User: An isoleucine in a loop of the target lies where CDR1, CDR3 and the framework of my nanobody meet. The target is a DUF3343 domain-containing protein from Ruminococcus, possibly just one domain of it.

Target: MMYYGVILLKKYILLNSVSSALKSKEILDKHNIKCSVERTPKNNIARSCGYSLLVLGDVDKAKDILLKNKISVLGIVNR

Starting nanobody: QVQLQESGGGLVEAGGSLRLSCLGSGLTSLLYQRGWFRQAPGKEREFVASIWLDTGITNYADSVKGRFTISRDNAKNTVYLQMSSLKPEDTAVYYCAGLLSIYVQVWGQGTQVTVSS

What holds them together?

Expert: All structures and binding outcomes here are computed, not measured. Numbering runs sequentially along each chain, without an antibody scheme. That isoleucine, the target's Ile45, touches the binder's Gln33, Phe37 and Leu99. The binder's Tyr32, Trp52 and Ile102 gather around the target's Val77, in a nearby strand. Each trial mutates the binder and is compared with the incumbent, the best design so far.

User: Take Ile102→Leu with Tyr103→Gly, in CDR3. Both original residues touch the target's Pro41 and Arg79, and Ile102 also meets its Tyr12 and Val77.

Expert: The pair is predicted to weaken binding. No reliable placement emerges. Glycine removes a ring and loosens the backbone, which could matter, but leucine may share the blame.

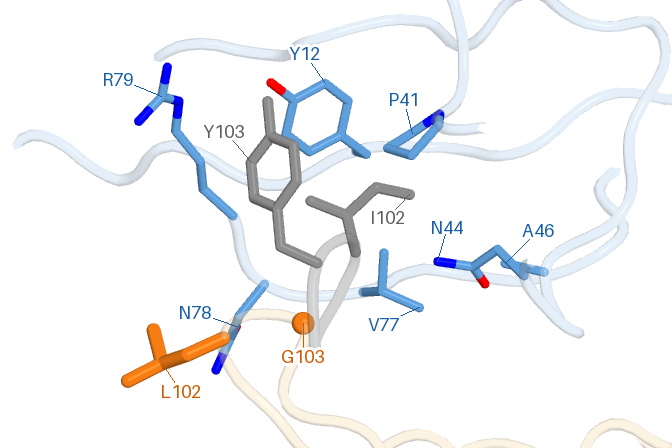
Ile102→Leu and Tyr103→Gly overlaid on the earlier pose near the target's Tyr12, Pro41 and Arg79, with old side chains gray, new ones orange and target residues blue. Throughout, dashed lines are the polar contacts of just the one model drawn; some don't hold up in repeat predictions, and the text doesn't count them.

User: What about Ile102→Leu with Trp52→Asn? That CDR2 tryptophan covers the target's Leu14, Ala46, Leu74, Gly75 and Val77.

Expert: This variant is predicted to bind worse, and its position is uncertain. A small polar amide probably covers that greasy patch poorly, though neither mutation is isolated.

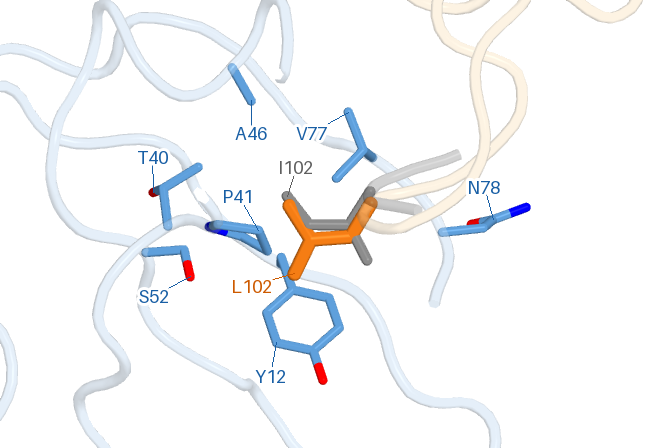
Ile102→Leu near the target's Tyr12, Pro41 and Val77.

User: Arg34→Lys, in CDR1? The arginine only grazes the target's Ile45.

Expert: It is predicted to strengthen binding and becomes the incumbent. Lysine is just as peripheral, while the binder's Tyr32 and Ile57 lose touch with the target's Ile76 and Leu74, respectively. The contacts don't explain the gain.

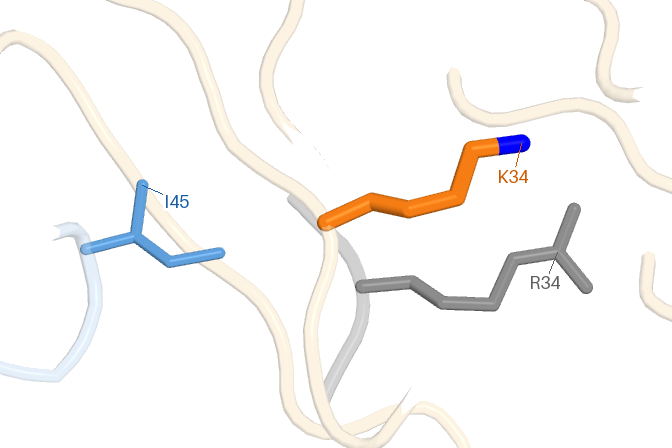
Arg34→Lys beside the target's Ile45.

User: Now Ile102→Phe. The isoleucine rests against the target's Tyr12, Val77 and Arg79, and its backbone hydrogen-bonds to the target's Asn44 and Asn78.

Expert: On this incumbent, it is predicted to weaken binding greatly. The complex is too uncertain to show how the ring sits.

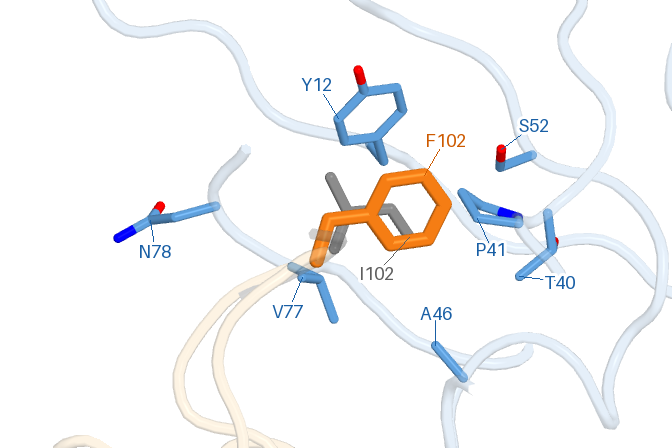
Ile102→Phe near the target's Tyr12, Thr40 and Val77.

User: Tyr32→Arg with Asn59→His? Tyr32, in CDR1, touches the target's Val77 and hydrogen-bonds to its Asn78. Asn59, in CDR2, brushes the target's Ser48.

Expert: They are predicted to bind much worse, without a dependable pose. Trading a well-connected ring for a flexible cation seems the likelier cause, but histidine isn't cleared.

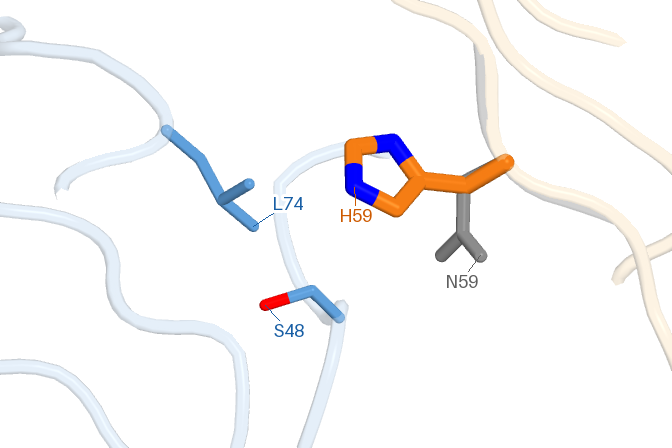
Asn59→His overlaid on the earlier pose near the target's Ser48 and Leu74.

User: And Ile102→Trp, at that same contact with the target's Tyr12, Val77 and Arg79?

Expert: Tryptophan is predicted to weaken binding sharply. Its contacts can't be trusted, though the double ring may be hard to accommodate while keeping the backbone hydrogen bonds.

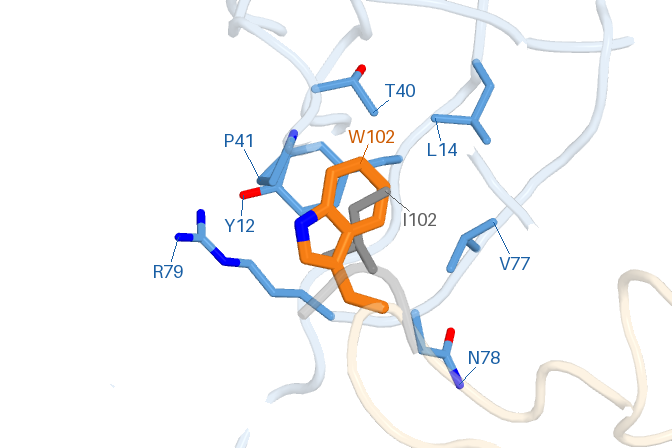
Ile102→Trp among the target's Tyr12, Leu14 and Pro41.

User: Tyr32→Asp with Ala97→Pro? Tyr32 meets the target's Val77 and Asn78, while Ala97, starting CDR3, skims its Ile45.

Expert: The result is predicted to bind far worse, with no settled arrangement. Aspartate offers little hydrophobic surface, and proline could distort the base of the loop. Either might suffice.

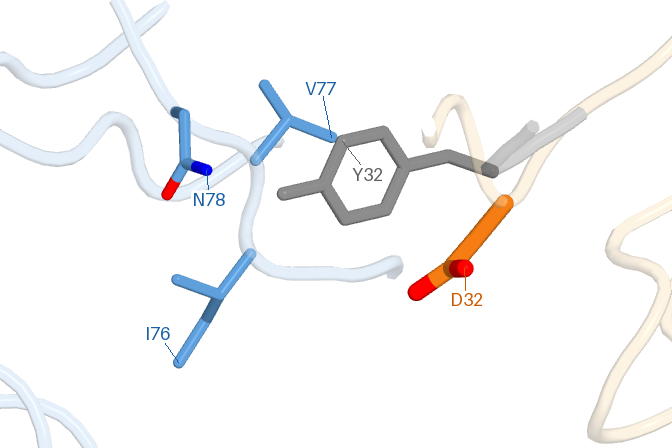
Tyr32→Asp overlaid on the earlier pose by the target's Ile76, Val77 and Asn78.

User: Gln33→Arg with Leu99→Val? Both originals lean on the target's Ile45, and Leu99 also reaches its Ala46.

Expert: This combination is predicted to weaken binding severely, and the docking is unresolved. Plausibly a charge suits those nonpolar neighbours poorly, or valine is too short.

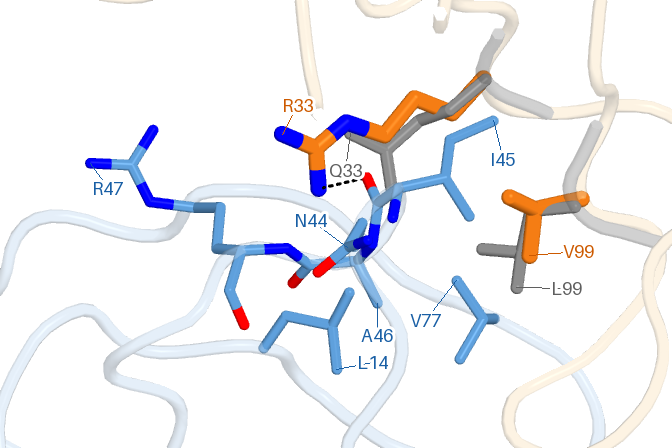
Gln33→Arg and Leu99→Val around the target's Ile45 and Ala46.

User: Tyr32→Phe alone? The tyrosine hydrogen-bonds to both the backbone and side chain of the target's Asn78.

Expert: It is predicted to bind worse. The ring lies against the target's Ile76, Val77 and Asn78, but those hydrogen bonds vanish. The binder's Ile102 and Gln105 also lose bonds to the target's loop, despite new contacts elsewhere. The hydroxyl seems to contribute something that packing doesn't replace.

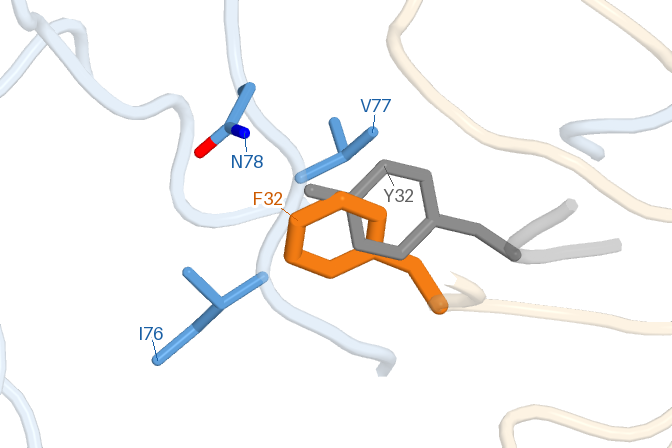
Tyr32→Phe against the target's Ile76, Val77 and Asn78.

User: Ile102→Thr with Tyr103→Arg? Ile102 touches the target's Tyr12 and Val77. Tyr103 now hydrogen-bonds to the target's Tyr12 and Glu38 and lies against its Pro41 and Arg79.

Expert: Together they are predicted to weaken binding greatly, leaving no credible pose. Threonine reduces hydrophobic contact, and arginine might be repelled by the target's Arg79.

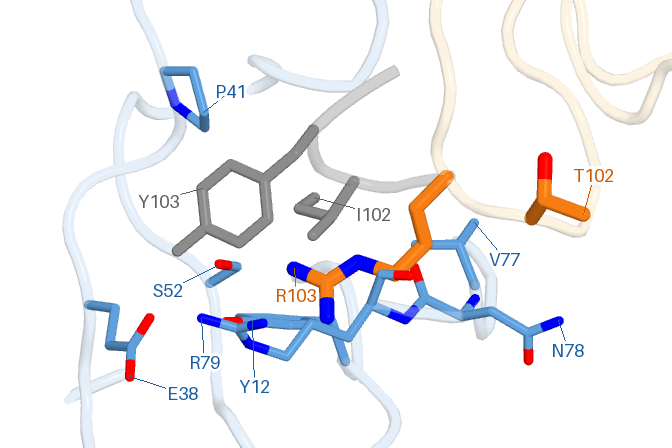
Ile102→Thr and Tyr103→Arg overlaid on the earlier pose near the target's Tyr12, Glu38 and Arg79.

User: Trp52→Leu with Ala97→Thr? Trp52 spans the target's Leu14, Leu74, Gly75 and Val77, and Ala97 hardly reaches its Ile45.

Expert: This design is predicted to bind much worse and can't be placed reliably. Leucine is hydrophobic but may lack the breadth for this patch. Threonine could also cause crowding.

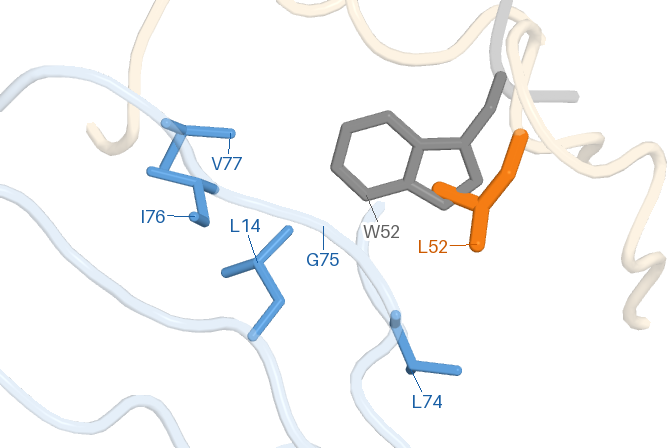
Trp52→Leu over the target's Leu14, Leu74 and Val77.

User: Suppose Trp52→Leu comes with Ser101→Gln instead. That CDR3 serine touches the target's Asn78 and hydrogen-bonds to the backbone of its Arg79.

Expert: Again the pair is predicted to bind far worse, with an uncertain pose. Losing tryptophan is the common factor, which suggests it matters, although glutamine may overshoot the serine's bond.

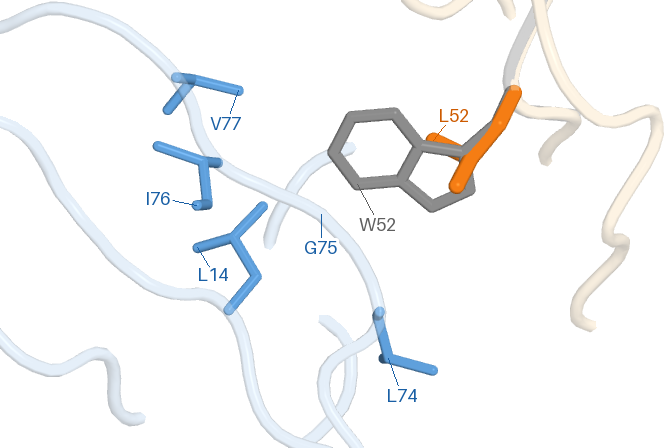
Trp52→Leu overlaid on the earlier pose by the target's Leu14, Gly75 and Val77.

User: Gly98→Arg with Gln105→Glu, in CDR3? Gly98 lies just within reach of the target's Ile45, and Gln105 hydrogen-bonds to the target's backbone at Asn43 and Ile45.

Expert: These are predicted to weaken binding drastically, and no clear complex forms. Glutamate's side chain cannot donate hydrogen bonds to backbone carbonyls, and arginine may not fit where glycine does.

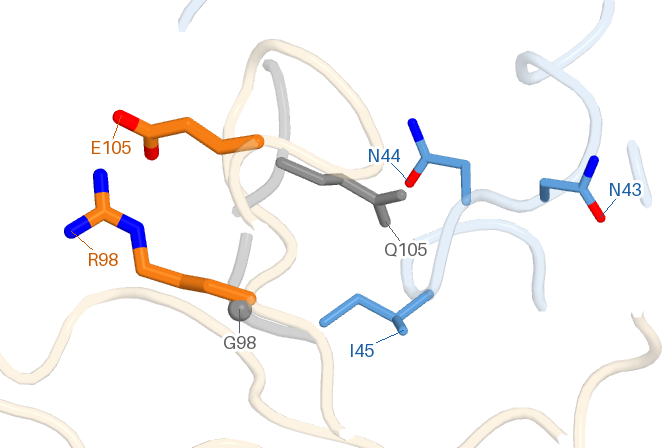
Gln105→Glu and Gly98→Arg overlaid on the earlier pose along the target's Asn43, Asn44 and Ile45.

User: Gln33→Val with Asn59→Arg? Gln33 rests on the target's Ile45, and Asn59 has only glancing contact with its Ser48.

Expert: The pair is predicted to bind better and becomes the incumbent. Valine keeps the Ile45 contact, while arginine lies against the target's Arg47 despite their like charges. The binder's Tyr32 switches its hydrogen bonding from the target's Asn78 to Lys11, and the backbone of the binder's Leu30 takes up Asn78. A nonpolar neighbour may suit Ile45, but the credit can't be divided.

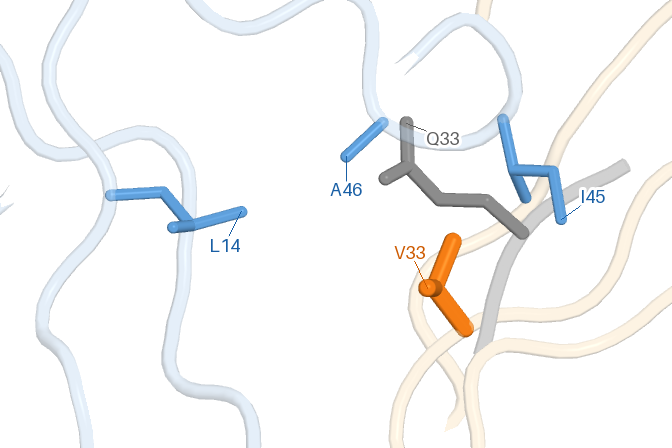
Gln33→Val beside the target's Leu14, Ile45 and Ala46.

User: Leu99→Ile with Ile102→Phe? Leu99 now touches the target's Asn43 and Ile45, and Ile102 its Tyr12, Leu14, Thr40 and Val77.

Expert: They are predicted to weaken binding greatly. Both keep that packing, with isoleucine adding the target's Ala46 and phenylalanine its Pro41. However, the binder's backbone at 30, 100 and 102 loses its hydrogen bonds to the target's Asn78, and Tyr32 releases the target's Lys11. Extra packing apparently doesn't compensate.

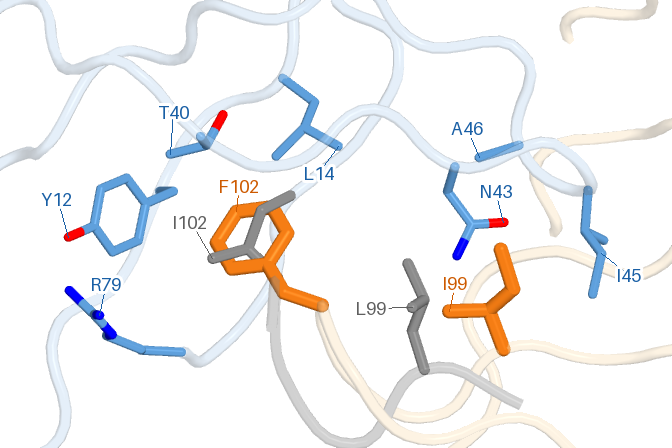
Ile102→Phe and Leu99→Ile near the target's Tyr12, Thr40 and Ile45.

User: Asp54→Asn with Ile102→Phe? Asp54, in CDR2, forms a salt bridge with the target's Lys63. Ile102 has the packing just described and pairs backbones with the target's Asn78.

Expert: This variant is predicted to bind far better and becomes the incumbent. Asn54 has no steady partner. Phenylalanine adds contact with the target's Pro41 and Ser52, keeps the backbone pairing and gains a backbone bond to the target's Asn44. The binder's Tyr32 returns to the target's Asn78.

Perhaps releasing the salt bridge lets the ring settle with the backbone bonds intact. Phenylalanine fares badly in its other settings and Asn54 isn't tested alone, so neither earns sole credit.

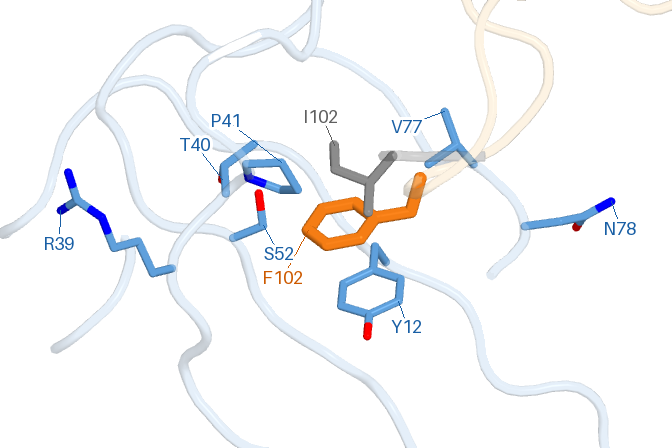
Ile102→Phe among the target's Tyr12, Thr40, Pro41, Ser52 and Val77.

User: Lys34→Met with Leu99→Ile? Lys34 grazes the target's Ile45, and Leu99 now sits against its Asn44.

Expert: The pair is predicted to weaken binding heavily, with no trustworthy pose. Every variant with a β-branched residue at 99 fares poorly, hinting at a shape preference, but each carries another mutation.

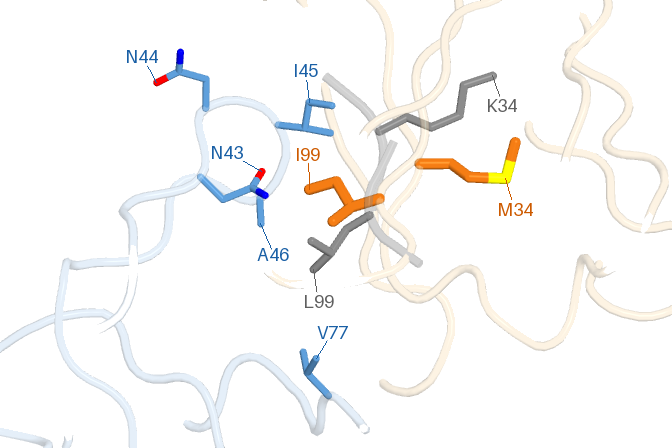
Leu99→Ile and Lys34→Met near the target's Asn44 and Ile45.

User: Tyr32→Phe with Tyr103→Gly? Tyr32 hydrogen-bonds to the target's Asn78, and Tyr103 to its Tyr12 and Glu38.

Expert: This one is predicted to bind much worse, and its placement is doubtful. Losing both hydroxyls and a ring probably strips away too much anchoring.

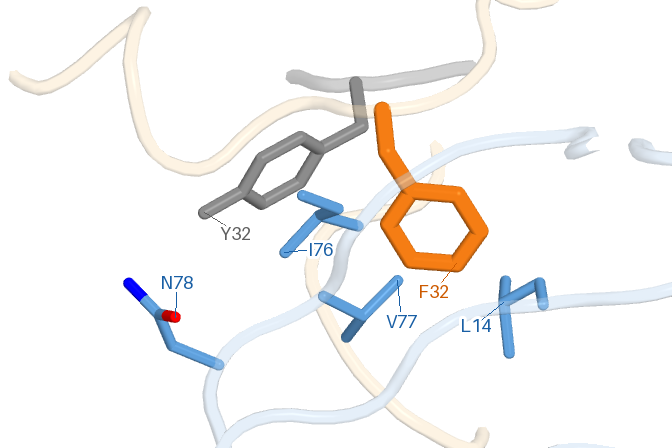
Tyr32→Phe near the target's Val77 and Asn78.

User: Which design comes out best overall?

Expert: The one carrying Gln33→Val, Arg34→Lys, Asp54→Asn, Asn59→Arg and Ile102→Phe. It is predicted to bind far better than the start, with a confidently modelled interface.

Final nanobody: QVQLQESGGGLVEAGGSLRLSCLGSGLTSLLYVKGWFRQAPGKEREFVASIWLNTGITRYADSVKGRFTISRDNAKNTVYLQMSSLKPEDTAVYYCAGLLSFYVQVWGQGTQVTVSS

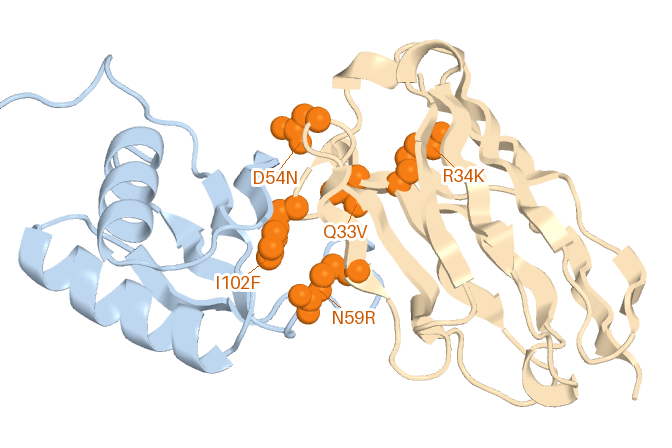
The final complex, with the target pale blue, the binder pale orange and side chains that differ from the start as orange spheres.

User: So what does this target want?

Expert: The predictions favor largely nonpolar surroundings for the target's Ile45, supplied by the binder's Val33, Phe37, Phe47 and Ala97, with the amide of Gln105 bonding to that loop's backbone. They favor a broad aromatic, Trp52, over the target's Leu14, Leu74 and Val77, and hydroxyl-bearing rings at binder positions 32 and 103, facing the target's Asn78 and Glu38, respectively.

Binder position 102 needs a hydrophobic side chain that preserves backbone pairing with the target's Asn78. Phenylalanine is favored only in the design that also has Asn54.

The predictions argue against tryptophan at 102 and losing the hydroxyl at 32. More tentatively, since the evidence comes from paired mutations, avoid smaller residues at 52, β-branching at 99, glycine at 103, and new charges at 32, 33, 98, 103 or 105.